Designing a minibinder for bacterial Immunity protein 53

How can a small protein grip a surface that is already comfortable in water? This site on bacterial Immunity protein 53 consists mostly of strands rich in acidic and polar side chains, and a binder must compensate for the water it displaces from them.

Target sequence: MTLDYLDFDYSEDDEGTGCWDAMASVPAARVPALAAEVEQLLAWAHRRFKGRRGPIEEGGDWDYELQAQDDGGQPLAWRFDAATARLQSVAAGDGRTTVNLSISGSAAFGEALRQAFELQD

Starting minibinder, 67 residues: LRRIYLIERMAERRGFRNVSVEPVSDTTLRAVAYDRNGNRRVAEIEVDTRAKTIPVSAIFRIIALLQ

All structures and binding effects described here are computed, not measured in a laboratory. Substitutions are always in the binder, and each design is compared with the parent sequence, meaning the best one so far.

What does S57→Y do in helix 2?

Prediction: The modelled interaction gets stronger, and Y57 is kept. Serine's hydrogen bonds to target E57 give way to a tyrosine contact with target P55, while binder R3 gains a salt bridge to target E57. These gains may outweigh the lost bonds.

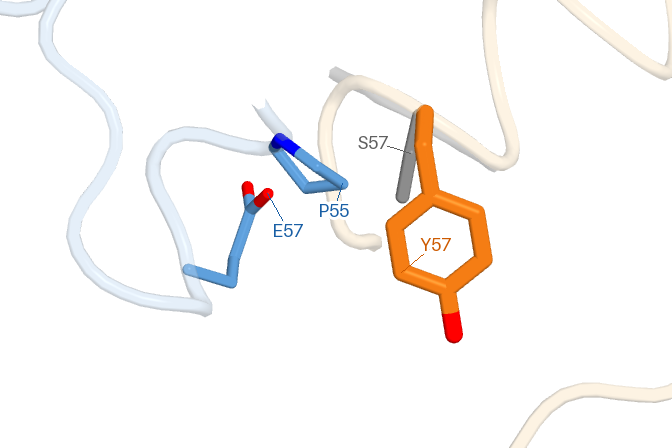
S57→Y near target P55 and E57, with the old side chain gray, the new one orange and target residues blue. These views use one predicted model apiece and draw its polar contacts as dashes; the text follows the consensus of the predictions, so the two can differ.

What follows from V56→L, next door in helix 2?

Prediction: Leucine is predicted to boost binding and joins the parent sequence. Like valine, it touches target S104 and makes a backbone hydrogen bond to target E57. It gives up target C19, with which binder F60 gains contact, so the longer side chain may improve their joint fit.

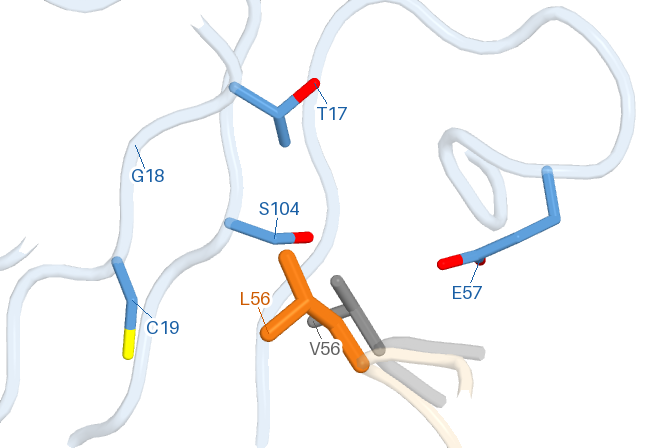
V56→L beside target T17, C19, E57 and S104.

How does A64→R in helix 2 fare?

Prediction: Modelled binding is essentially unchanged, so A64 stays. Arginine retains alanine's contact with target Q67 and adds a salt bridge to target E65. The cost of desolvating and ordering a long, charged side chain may cancel that benefit.

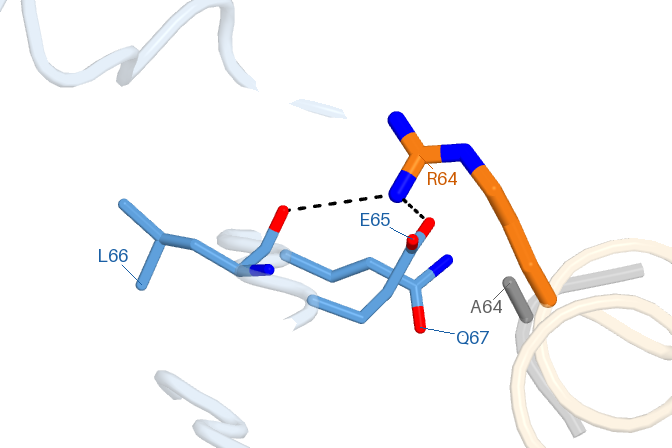
A64→R beside target E65, L66 and Q67.

What happens with Y5→D/Y57→S, one substitution in each helix?

Prediction: The pair is predicted to boost binding, and both are retained. Y5 only grazes target S11 and E12, and D5 has no lasting contact. Y57 by now only brushes the target, whereas the restored serine touches target P55 and hydrogen-bonds to target E57. Binder L56 also gains contact with target C19. Neither substitution can be credited alone.

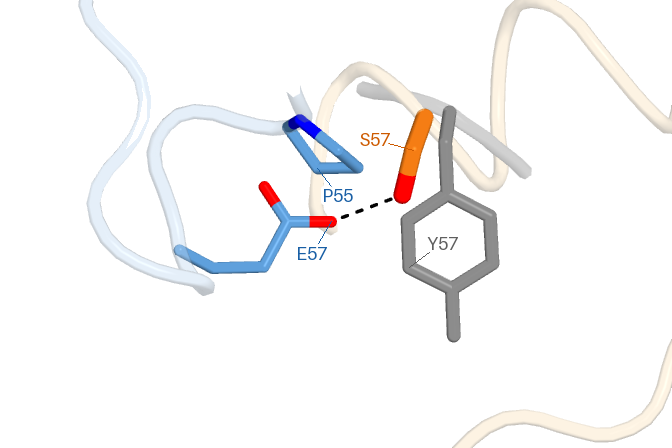
Y57→S beside target P55 and E57.

Does E12→R/K52→L/I59→V, in helix 1, a loop and helix 2 respectively, matter?

Prediction: The modelled interaction gets stronger, and all three carry forward. None of these positions steadily touches the target before or after, so the contacts do not explain the gain.

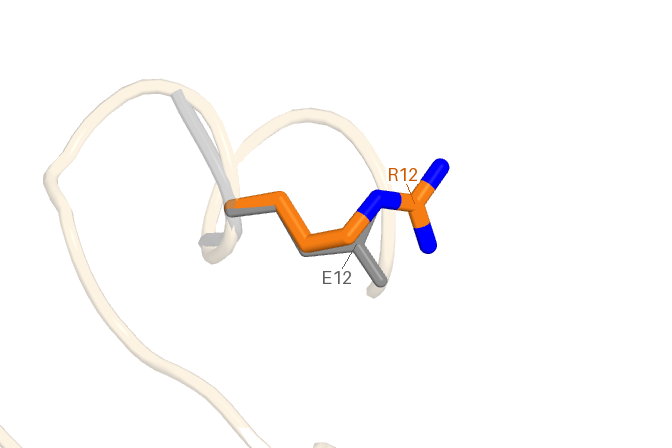
E12→R, with no target residue near enough to be drawn.

What about P55→E/F60→R/Q67→R, which alters helix 2 and its flanking loops?

Prediction: This design is predicted to diminish binding greatly and is dropped. In the parent sequence, binder P55 rests against target E57, F60 lies across target C19, E65, S102, I103 and S104, and binder Q67 is peripheral. The variant cannot be placed reliably. Losing the ring and putting glutamate near target E57 are both plausible causes.

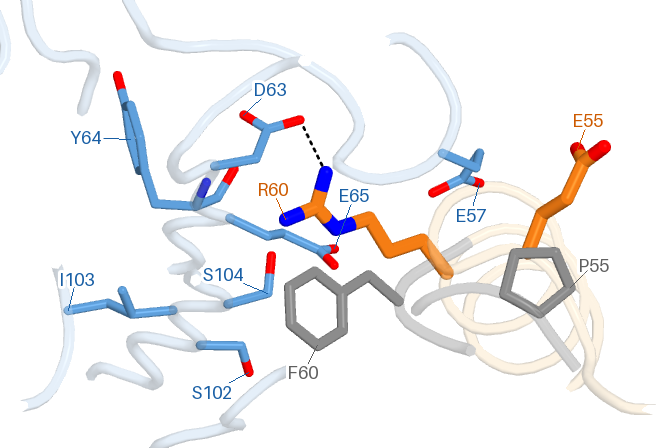
F60→R and P55→E near target E57, E65, S102, I103 and S104.

What is the effect of R14→F in helix 1?

Prediction: The modelled interaction gets much weaker, so R14 stays. Arginine forms a salt bridge with target D21, hydrogen-bonds to target S102 and touches target N100. Phenylalanine can supply neither polar bond, which probably explains why no dependable binding arrangement emerges.

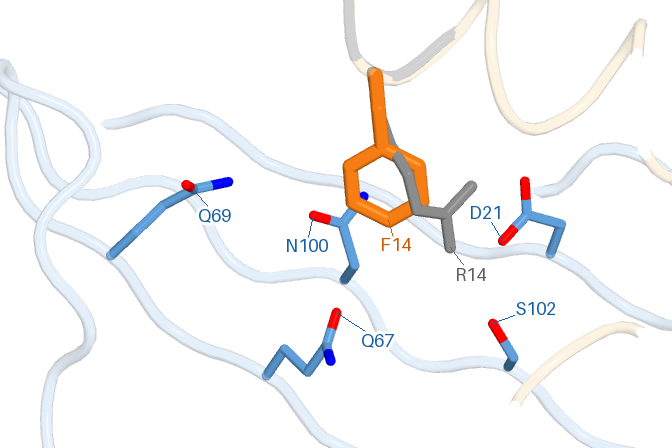
R14→F laid onto the parent sequence's pose, near target D21, N100 and S102.

How does R14→I/L56→M/Q67→R, spanning both helices and the chain's end, compare?

Prediction: Expected binding falls sharply, and the design is discarded. Its position on the target is uncertain. Isoleucine cannot reproduce R14's polar bonds, consistent with the phenylalanine result, although altering L56's fit against target C19 and S104, or the terminal residue, may contribute.

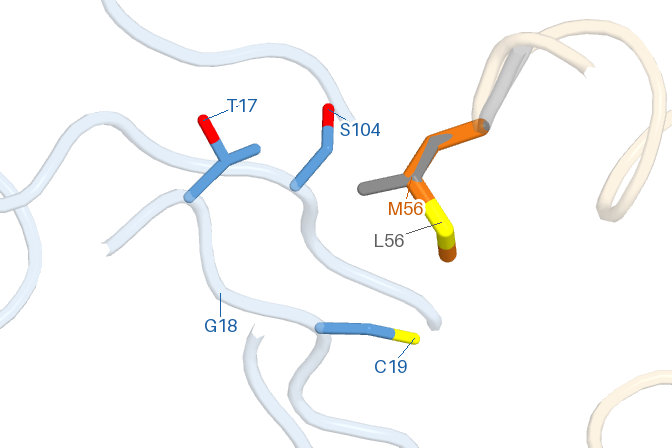
L56→M laid onto the parent sequence's pose, near target T17, C19 and S104.

What comes of P55→R/S57→R/Q67→S, in and around helix 2?

Prediction: The modelled interaction gets far weaker, and the parent sequence stands. Binder P55 and S57 both meet target E57 beforehand; afterwards there is no trustworthy pose. The cause cannot be isolated, but positive charge near an acidic residue appears insufficient in itself.

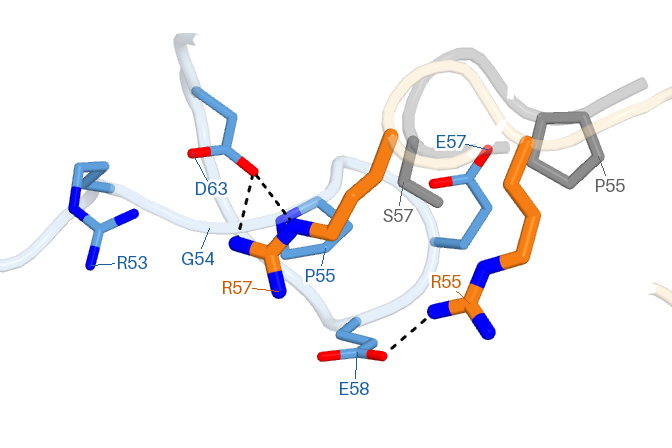
S57→R and P55→R near target P55, E57, E58 and D63.

Where does R13→Y/R14→K/F60→N, across both helices, lead?

Prediction: It is predicted to diminish binding severely and is not kept. R13 ordinarily hydrogen-bonds to the backbone of target D7 and D21, touches D9 and pairs with D21's charge. Tyrosine lacks the positive charge, lysine offers less hydrogen bonding than R14, and asparagine lacks F60's broad nonpolar face. With no reliable complex, their shares of the loss are unknown.

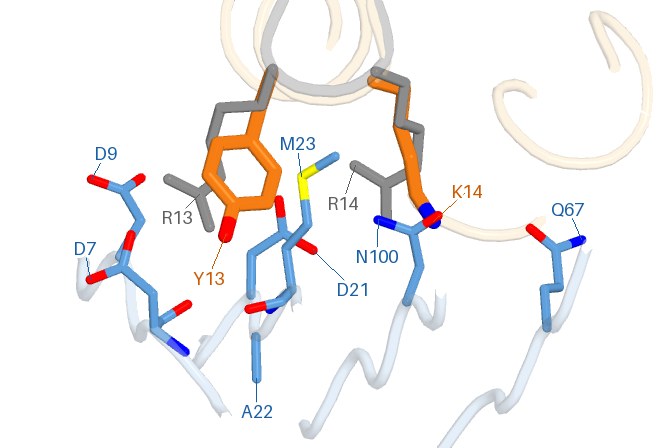
R13→Y and R14→K laid onto the parent sequence's pose, near target D7, D9, D21 and N100.

What does S57→R do by itself?

Prediction: The modelled interaction gets weaker, so serine remains. Arginine still touches target P55 but trades serine's hydrogen bond to target E57 for a salt bridge to target E58. Tyrosine also gives up that bond yet helps in an earlier background, so the cost may lie in accommodating a flexible, charged side chain here.

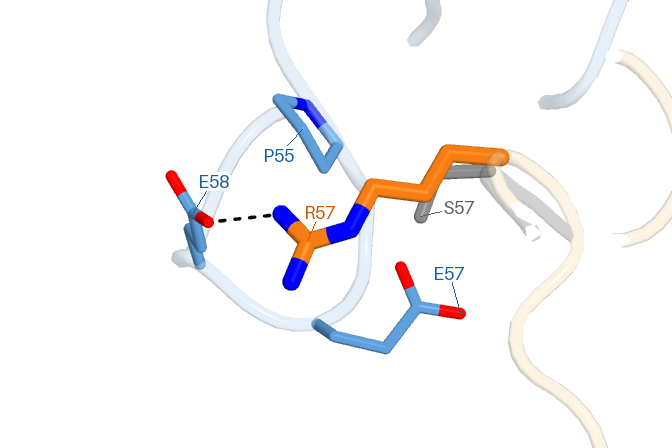
S57→R beside target P55, E57 and E58.

How does helix 2 respond to F60→M?

Prediction: Methionine is predicted to diminish binding, and F60 is retained. It keeps target E65, S102 and S104 and reaches Y64, but loses C19 and I103. Binder R14 also loses its hydrogen bond to target S102. A flexible chain seems to cover this patch less well than a flat ring.

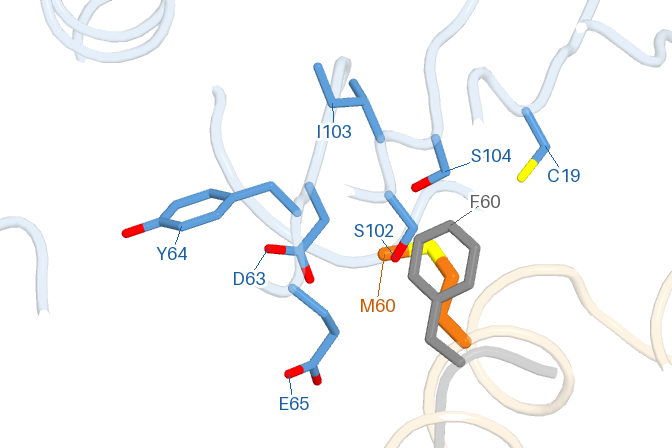
F60→M among target C19, Y64, E65, S102, I103 and S104.

What results from the loop substitutions R3→N/P55→F?

Prediction: The modelled interaction gets much weaker, and neither is adopted. Asparagine cannot maintain R3's salt bridge to target D13, while phenylalanine replaces a compact, rigid proline against target E57. Either could be responsible, and no pose is certain enough to reveal new contacts.

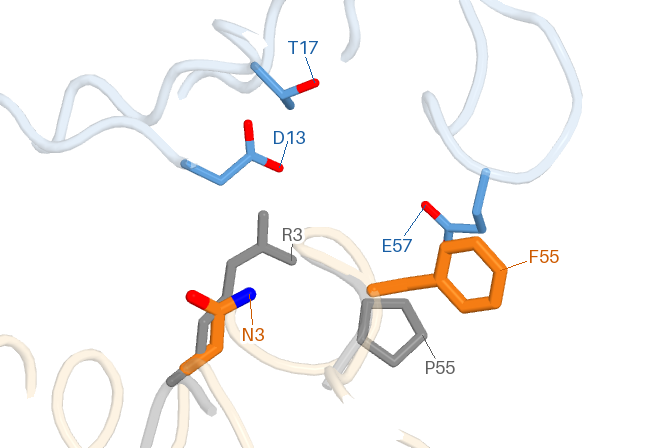
P55→F and R3→N laid onto the parent sequence's pose, near target D13, T17 and E57.

How does R2→I/L56→F/I63→M, in the opening loop and helix 2, turn out?

Prediction: A large drop in computed binding rules this design out. I2 loses arginine's salt bridge to target D14. F56 keeps leucine's partners and adds target T17, and M63 gains a backbone hydrogen bond to target Q67. However, binder S57 loses its bond to target E57, and F60 loses target C19. Lost charge and crowding may both contribute.

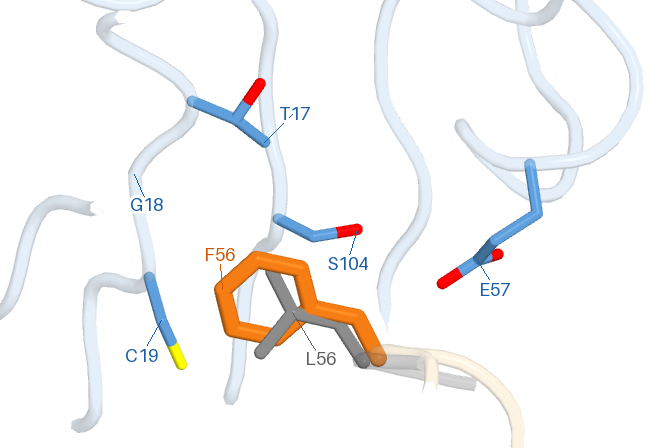
L56→F beside target T17, C19, E57 and S104.

What happens with F60→L alone?

Prediction: Leucine is predicted to diminish binding greatly, so phenylalanine stays. Of the ring's target partners, only S102 remains in contact with this position. Hydrophobicity alone appears inadequate, and leucine's shorter reach may explain why it fares worse than methionine.

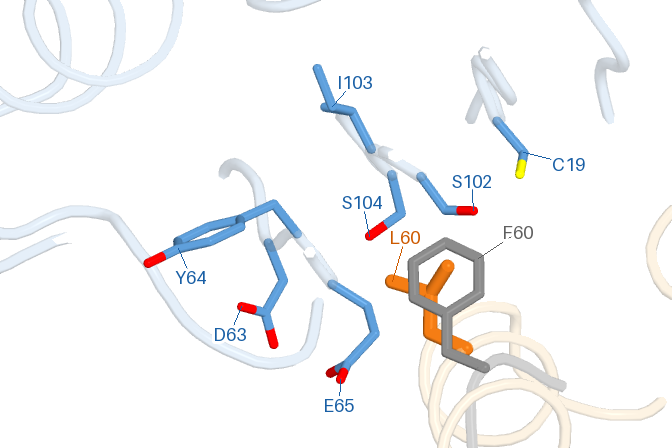
F60→L near target C19, E65, S102, I103 and S104.

What does R36→P/A58→N/F60→W, in a loop and helix 2, produce?

Prediction: The modelled interaction gets far weaker, leaving the parent sequence in place. R36 only skims target D71, and neither P36 nor either residue at binder position 58 has a steady partner. Tryptophan keeps phenylalanine's contacts and adds target D63 and Y64, but binder S57 loses target P55 and E57. The larger ring may displace the helix, or the other substitutions may disturb the fold.

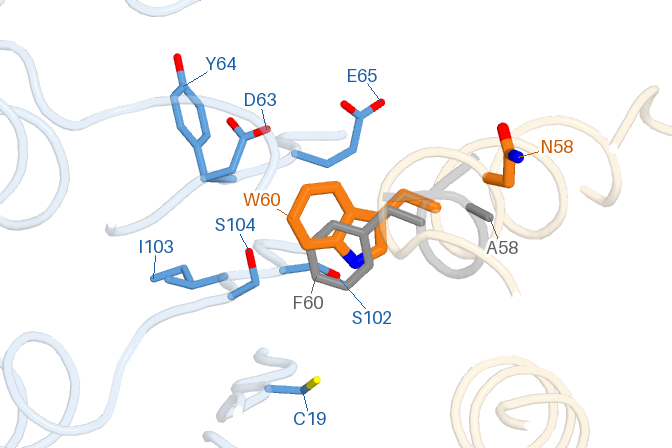
F60→W and A58→N near target C19, D63, Y64, E65 and S104.

The best design overall carries Y5→D/E12→R/K52→L/V56→L/I59→V and is predicted to bind far more strongly than the start.

Final sequence: LRRIDLIERMARRRGFRNVSVEPVSDTTLRAVAYDRNGNRRVAEIEVDTRALTIPLSAVFRIIALLQ

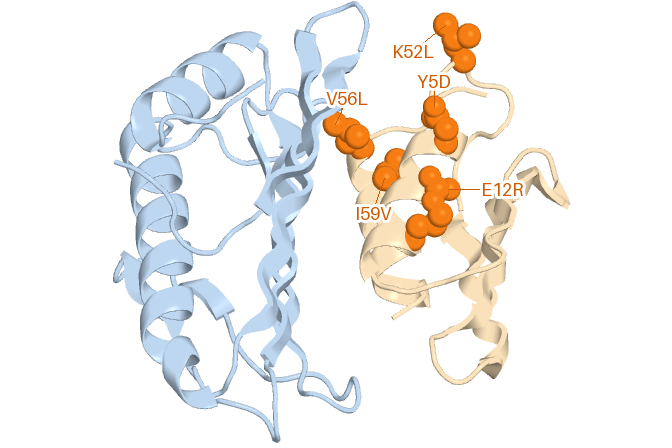
The final complex, with the target pale blue, the binder pale orange and side chains that differ from the start as orange spheres.

The predictions favor a binder that meets this target's aspartates with well-placed arginines: R2 with target D14, R3 with D13, R9 with D9, and R13 and R14 with D21. Only R14 is tested alone, and it appears to need its charge and hydrogen bonding. Binder L6 and M10 add contacts with target C19 and D21, respectively.

Around helix 2, they favor phenylalanine at 60 across the target's strands, leucine at 56 against target C19 and S104, and proline at 55 with serine at 57 beside target E57, though tyrosine also serves at 57 and proline is never replaced alone. They argue against nonpolar residues at 14, methionine or leucine at 60 and arginine at 57, and against assuming that an extra salt bridge or a bigger side chain will help.